# Fitting a minibinder to an IS200-like transposase

The binder covers a mostly helical surface on the target, where lysines and arginines lie among hydrophobic and acidic side chains, and it extends over neighbouring loops. The target is a transposase IS200-like domain-containing protein from the Bacteroidota/Chlorobiota group.

Target sequence: MEFTSHELYHVYNRGNNQQPIFYERENYLFFIKKMRRHLTNCSEVLAYCLMPNHFHWLLFVNDTEDSNSRHPLNQKIGTLFSSYTQSINKRYDRTGSLFQQKTKSIHIDSKKQAITTFFYIHQNPIRAQLVGEMADWPYSSVPDYMGKRRGTLVNKECAYSLLDLDSDSVTNKSKKDLDF

Starting binder, 69 residues: MTLEEQLEATRKIMMAIQDKMQAFIDAELEDSDSPEQNMKDLDTLAPLAKEWLKYWAVEKALIALIAAQ

The two are predicted to dock like this:
């Protein structure tokens, strides 16, 4: 994957053969801790949703000190996956890869597309019938945007600025998408 | 206690547990990705996640009871 500074990307992967990538609740939290460690040095996380067998991220790519080399984000994502996979393999006595070989990265080239992707990512748990309200899924960024959690992984101010959103519009849109 | 007071009390407990989990997630790691540290991290998160889920189930039940009034 190639990442360009100051651009937005929708990053997505899933488990091999539709297998879960998160077996227990603490696996989600552990993955979130690894996201904070590996992603936030060179990107801003605007939205995320961790589903039992796949995940979605909306990332803004920060500048690097070395503008003439490949952006480090791709390597950091690889390190995150390797570290998480090794830990899960050890914890649950499995072997082999956990994620599909190719992570998908979609460049977002308009504000309209960014806004659509932001809400699409947050709507996943309702669309999958895991919860009745978006904020009831603990393993997305929705609870942080709705004031139900005080996590620092998402950069809410960056998201509001880049998407021309405010906290009221995010709160109202998230509640209104309950009809499935 | 009323159902509404029970809901508020439940939410306070959930927020306190969430704050502990969040502080752990946000803390600086001494050994960033060592296999030993990763297992310790999972061992730390497991009981907090289990406790939070118990109160989350209580919250959902209280919301449903209030809605049925």
């Amino acid at each position: 994957m190639e990442f360009t500074s100051h651009e937005l990307y929708h990053v997505y992967n899933r488990g091999n053969n539709q297998q879960p990538i998160f077996y227990e609740r603490e696996n989600y939290l552990f993955f979130i801790k690894k996201m904070r460690r590996h992603l936030t040095n060179c990107s801003e996380v605007l939205a995320y949703c961790l589903m039992p067998n796949h995940f979605h991220w909306l990332l803004f790519v920060n500048d690097t000190e070395d503008s003439n080399s490949r952006h480090p984000l791709n390597q950091k994502i690889g390190t995150l996956f390797s570290s998480y996979t090794q830990s899960i393999n050890k914890r649950y006595d499995r072997t082999g890869s956990l994620f599909q070989q190719k992570t998908k990265s979609i460049h977002i080239d308009s504000k309209k597309q960014a806004i659509t992707t932001f809400f699409y990512i947050h709507q996943n748990p309702i669309r999958a019938q895991l919860v009745g309200e978006m904020a009831d899924w603990p393993y997305s960024s929705v609870p942080d945007y709705m004031g139900k959690r005080r996590g620092t992984l998402v950069n809410k101010e960056c998201a509001y600025s880049l998407l021309d959103l405010d906290s009221d519009s995010v709160t109202n849109k998230s509640k209104k998408d309950l009809d499935f | 206690m009323t159902l509404e007071e029970q809901l508020e009390a439940t939410r306070k407990i959930m927020m306190a547990i969430q704050d502990k989990m969040q502080a752990f997630i946000d803390a600086e790691l001494e050994d960033s990705d060592s296999p030993e540290q990763n297992m310790k991290d999972l061992d730390t998160l497991a009981p907090l996640a289990k406790e939070w889920l118990k109160y989350w189930a209580v919250e959902k039940a209280l919301i449903a009871l209030i809605a049925a009034q």

All structures and outcomes here are computed, and none has been tested in the laboratory. Each candidate mutates the working design, the best binder so far, and is compared with it.

## The first helix and the region around the loop

What does Q18K+N38D do, when binder Gln18 rests on target Arg149, and binder Asn38 touches target Phe30 and hydrogen-bonds to Lys34, Ser83 and Ser87?

Prediction: The effect is negative. Lys18 hydrogen-bonds to the backbone of target Lys148, while Asp38 forms a salt bridge with target Lys34 but loses Ser83. Either mutation could be responsible.

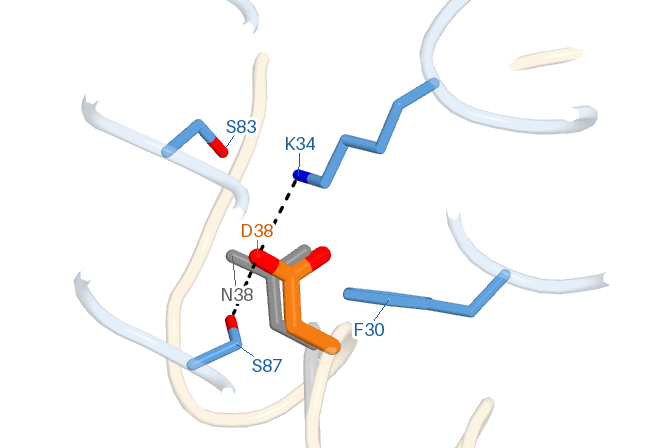
N38D beside target Phe30, Lys34, Ser83 and Ser87, with the old side chain gray, the new orange and target residues blue. Dashes in these pictures mark polar contacts in a single prediction; the text follows the consensus of the predictions, so the two can differ.

And A27Q+N38D, which pairs the same Asn38 mutation with a change at binder Ala27, a loop residue grazing target Lys33 and Arg36?

Prediction: The effect is neutral. Gln27 only brushes target Lys33, and Asp38 again pairs with target Lys34. Aspartate seems tolerable here, which casts suspicion on Q18K in the previous candidate without proving it harmful.

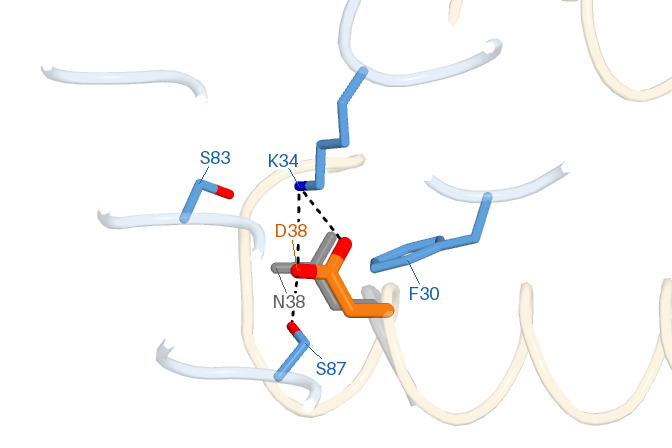
N38D with target Phe30, Lys34, Ser83 and Ser87.

What follows from L29A, which shortens a binder loop leucine lying against target Lys33 and Arg37?

Prediction: Modelled affinity holds steady. Ala29 scarcely reaches target Arg37, so the leucine's packing probably contributes little.

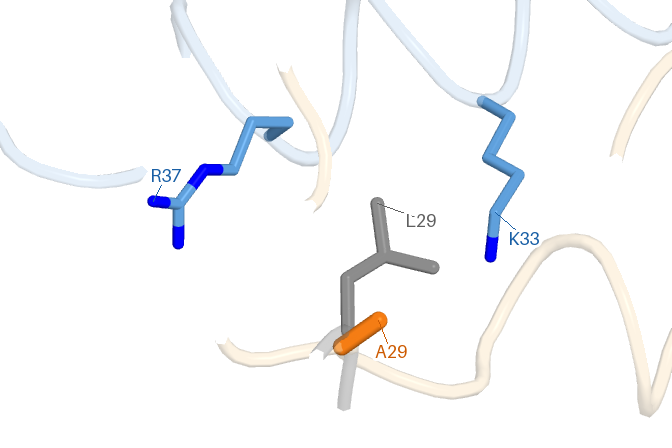
L29A near target Lys33 and Arg37.

How does I25D fare, given that binder Ile25, on the first helix, nestles against target Leu29, Ile32 and Lys33?

Prediction: Computed affinity falls sharply. Asp25 gains a salt bridge with target Arg36 but leaves Leu29 and Ile32. An ion pair apparently cannot replace the burial of this hydrophobic patch.

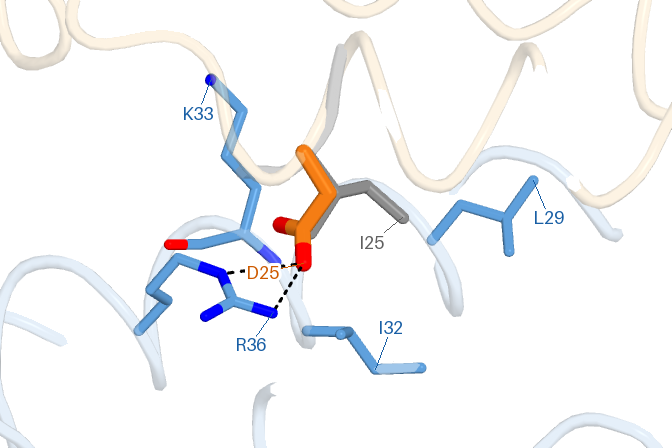
I25D among target Leu29, Ile32, Lys33 and Arg36.

## The second helix and its neighbours

What about D41M+K60Y, where binder Asp41 lies against target Phe30 and Lys33, and binder Lys60 just reaches target Asp136?

Prediction: The pair has a negative effect. Met41 keeps the same neighbours, and Tyr60 finds no lasting partner. The contacts do not clearly explain the decline.

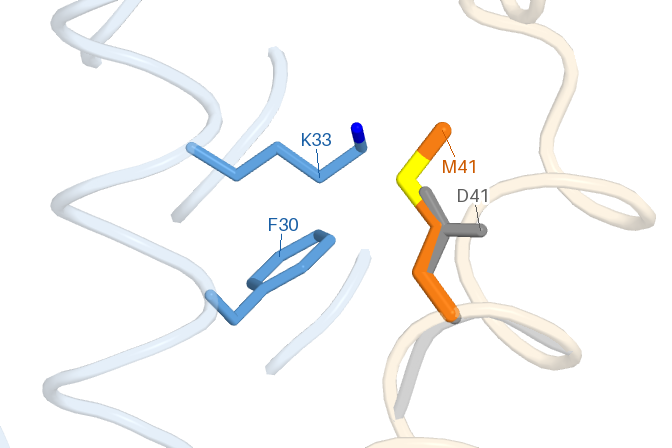
D41M against target Phe30 and Lys33.

Binder Leu45 covers target Leu29 and Phe30, so what comes of L45K?

Prediction: The effect is strongly negative, and the binder can no longer be placed reliably on the target. A likely cause is the cost of stripping water from a charged group to set it against nonpolar side chains.

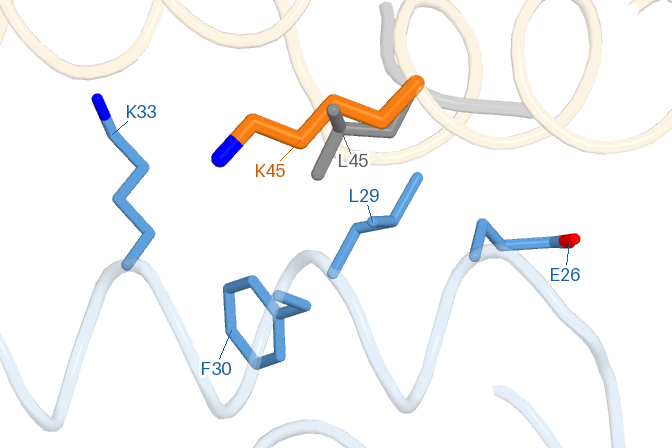
L45K laid onto the working design's pose, with target Glu26, Leu29, Phe30 and Lys33.

What happens with A16S+L29D, when binder Ala16 makes no stable target contact and binder Leu29 leans on target Lys33 and Arg37?

Prediction: Expected affinity is essentially unchanged. Ser16 stays out of the interface, and Asp29 only skims target Arg37. Placing an acid near basic residues does not guarantee a salt bridge.

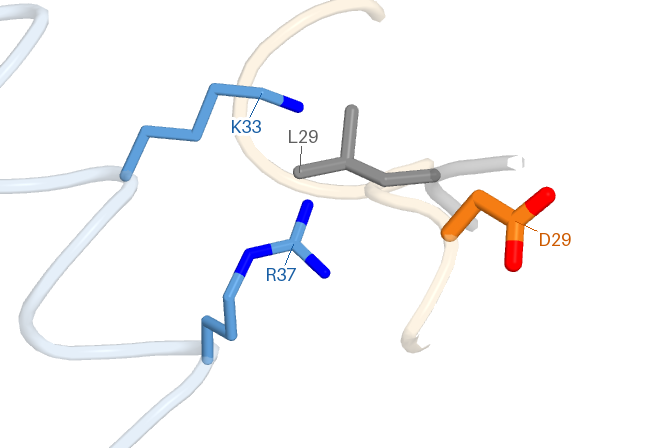
L29D near target Lys33 and Arg37.

How does the binder respond to K60S, which replaces the lysine at the fringe of target Asp136?

Prediction: The effect is neutral. Ser60 has no persistent target contact, suggesting that the lysine's glancing touch is dispensable.

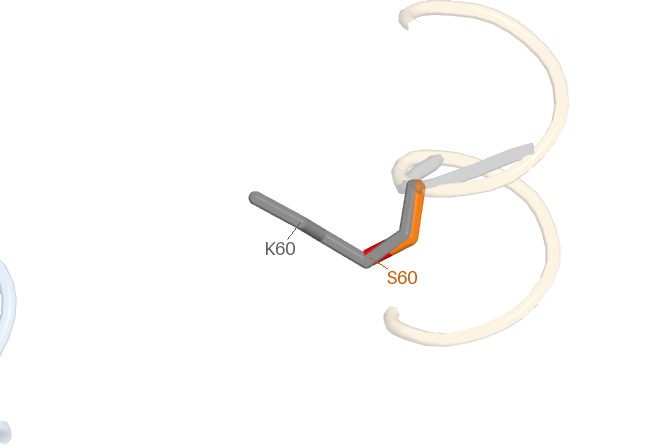
K60S with the old binder laid onto the new pose and no target residue close enough to draw.

What does L42S do at a binder position that sits against target Glu26, Phe30 and Arg91?

Prediction: Modelled affinity falls steeply, and no dependable binding arrangement emerges. Serine is probably too small and polar to cover the ring of target Phe30 as leucine does.

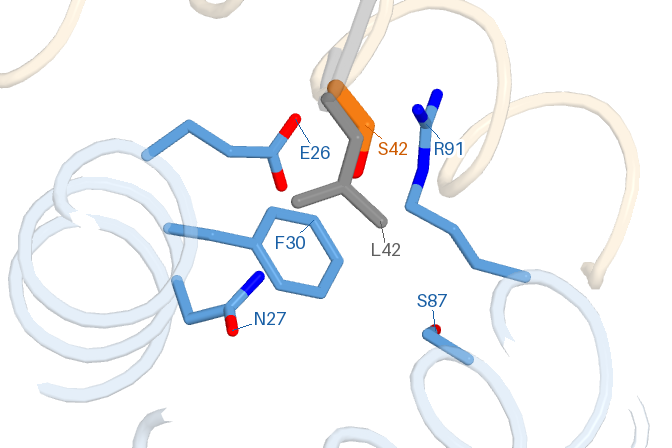
L42S with target Glu26, Asn27, Phe30, Ser87 and Arg91.

What of I25V+L45D, where binder Ile25 meets target Leu29, Ile32 and Lys33, and binder Leu45 meets target Leu29 and Phe30?

Prediction: There is a large negative effect, with the binder's placement left uncertain. A charge at position 45 is the likelier cause, given L45K, though the shorter Val25 may contribute. The starting sequence remains the working design.

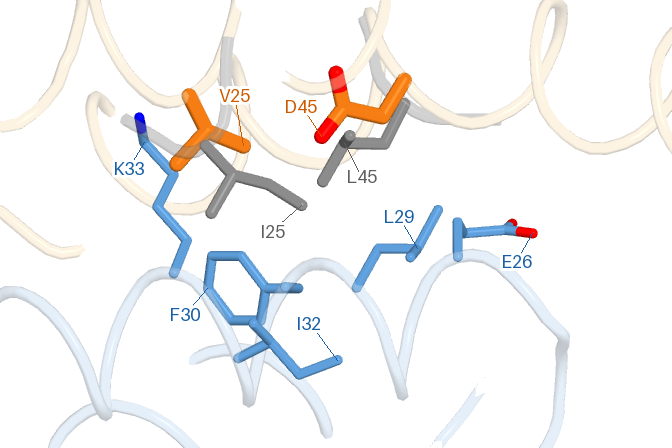
I25V+L45D laid onto the working design's pose, with target Glu26, Leu29, Phe30, Ile32 and Lys33.

## The loop and its flanking helices

What changes when L29Y puts an aromatic ring where the binder's leucine rests on target Lys33 and Arg37?

Prediction: Computed affinity rises, and L29Y joins the working design. Tyr29 both lies against target Lys33 and hydrogen-bonds to it, and the backbone of binder Ala27 bonds to that lysine too. Since alanine and aspartate are neutral here, the gain may come from combining reach with a polar tip.

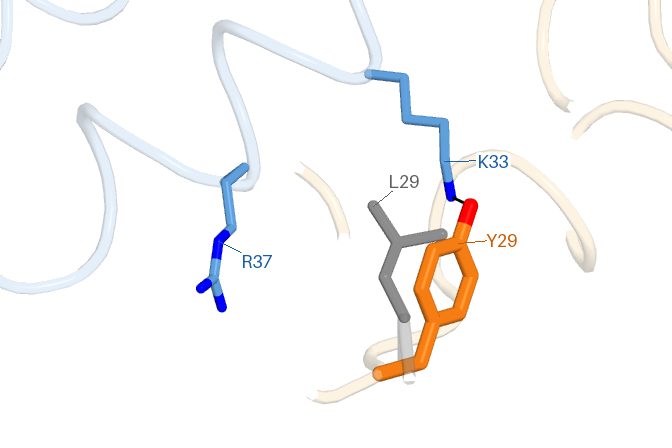
L29Y beside target Lys33 and Arg37.

Binder Ala46, on the second helix, touches target Glu26, so what does A46K bring?

Prediction: The effect is neutral, and the mutation is not kept. Lys46 forms a salt bridge with target Glu24, while binder Tyr29 loses its packing against target Lys33. The changes may offset each other, or an ion pair screened by water may be worth little.

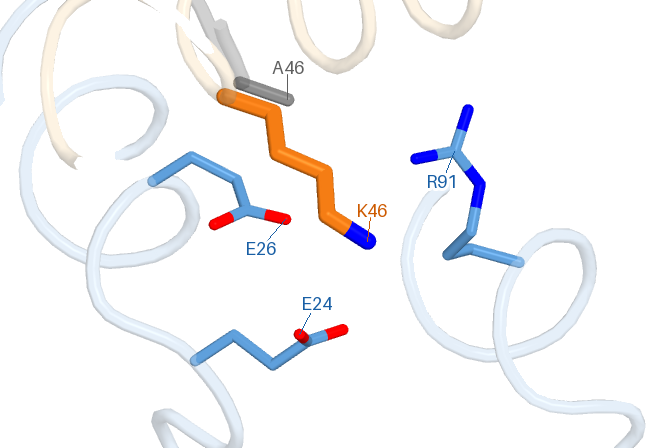
A46K with target Glu24, Glu26 and Arg91.

How does N38E+L45H turn out, altering both binder Asn38, amid target Phe30, Lys34 and nearby serines, and binder Leu45, over target Leu29 and Phe30?

Prediction: Expected affinity falls a long way, and the complex is too uncertain to read contacts from. The result fits the other polar replacements of Leu45, but the longer acid at position 38 could share the blame.

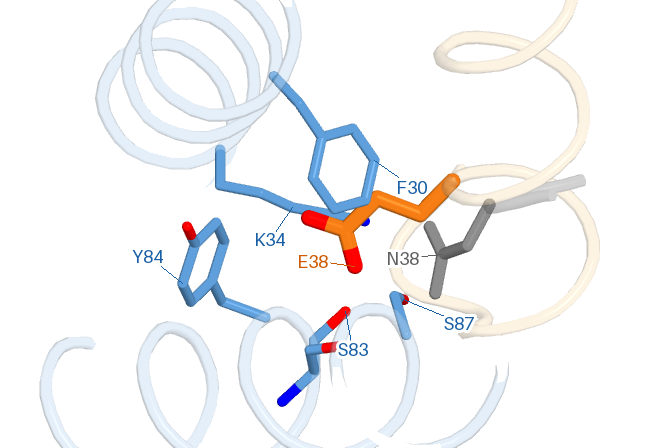
N38E laid onto the working design's pose, with target Phe30, Lys34, Ser83, Tyr84 and Ser87.

What results from F24D+L42F, when binder Phe24 meets target Lys33 through packing and a backbone hydrogen bond, and binder Leu42 touches target Phe30 and Arg91?

Prediction: The effect is strongly negative. Asp24 forms a salt bridge with target Lys33, and Phe42 spreads across target Glu26, Asn27, Phe30, Ser87, Ile88 and Arg91. Broader contact need not mean a better fit: the ring may crowd its site, or aspartate may destabilize the first helix.

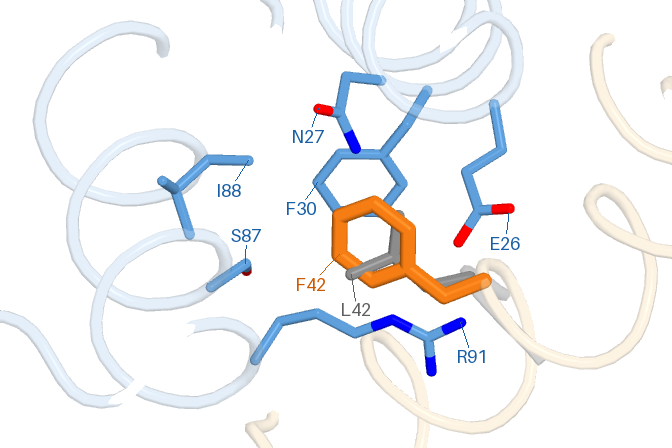
L42F among target Glu26, Asn27, Phe30, Ser87, Ile88 and Arg91.

And F24V+A46K, which changes the same binder phenylalanine beside target Lys33, along with the alanine against target Glu26?

Prediction: The effect is positive, and both mutations are carried forward. Val24 keeps the backbone hydrogen bond, and Lys46 pairs with target Glu24 and Glu26. Binder Met21 now reaches target Leu29, and binder Gln22 hydrogen-bonds to target Thr152. Because A46K alone is neutral, valine appears necessary for the gain, perhaps by letting the first helix settle differently, although the lysine may cooperate.

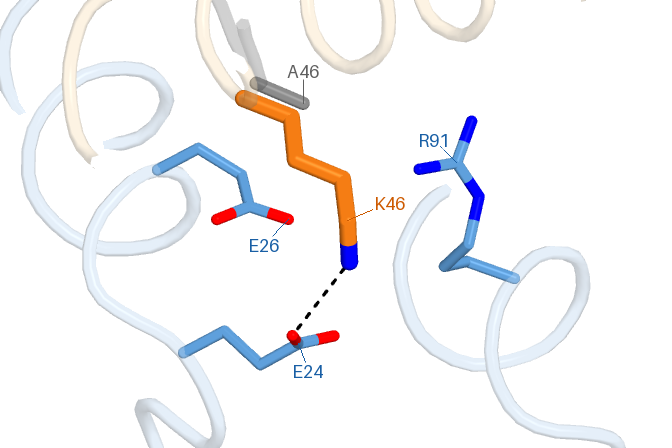
A46K beside target Glu24, Glu26 and Arg91.

## The face of the first helix

What does M21E do where the binder's methionine now lies on target Leu29?

Prediction: Modelled affinity rises, and the working design takes up M21E. Glu21 still touches target Leu29 and adds a salt bridge with target Arg25. Its methylene groups probably preserve the packing while its charged end reaches a partner.

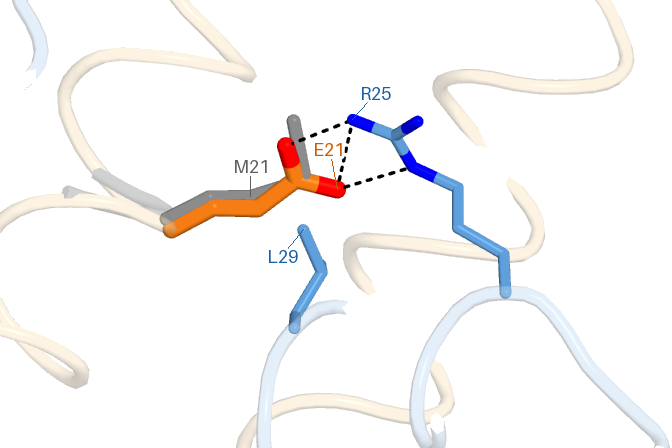
M21E with target Arg25 and Leu29.

How does I25M compare, replacing the binder's branched side chain against target Leu29, Ile32 and Lys33?

Prediction: Computed affinity stays level, so isoleucine is retained. Met25 covers the same residues. Taken with I25D, this suggests that hydrophobic character matters more here than exact shape.

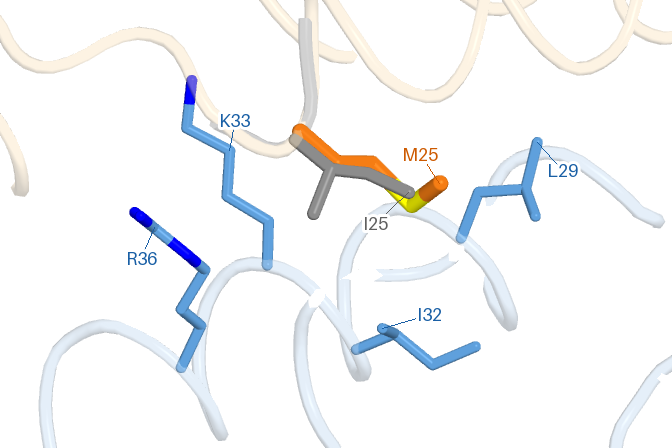
I25M among target Leu29, Ile32, Lys33 and Arg36.

## The whole interface

The best design carries M21E+F24V+L29Y+A46K. Its interface is modelled with confidence, and its predicted improvement over the start is large.

Final sequence: MTLEEQLEATRKIMMAIQDKEQAVIDAEYEDSDSPEQNMKDLDTLKPLAKEWLKYWAVEKALIALIAAQ

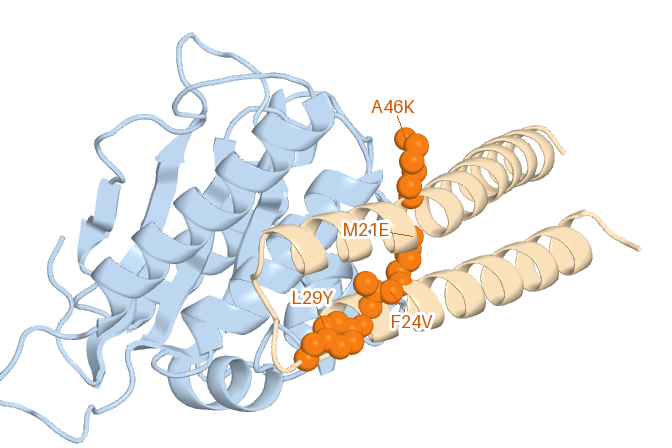
The final complex, with the target pale blue, the binder pale orange and side chains that differ from the start as orange spheres.

The predictions favor a hydrophobic centre in which binder Ile25, Leu42 and Leu45 cover target Leu29, Phe30 and Ile32. Methionine also serves at position 25. Charged or small polar residues are best avoided at these positions, and an aromatic ring at 42 is suspect, though tried only in combination.

Around that centre, they favor long side chains that reach charged partners: binder Glu21 for target Arg25, and binder Lys46, together with Val24, for target Glu24 and Glu26. Tyrosine is preferred at binder position 29, although its hydrogen bond is not evident in the final complex, while position 60 tolerates serine. A new salt bridge alone is no assurance of higher predicted affinity, and it is a poor trade for hydrophobic packing.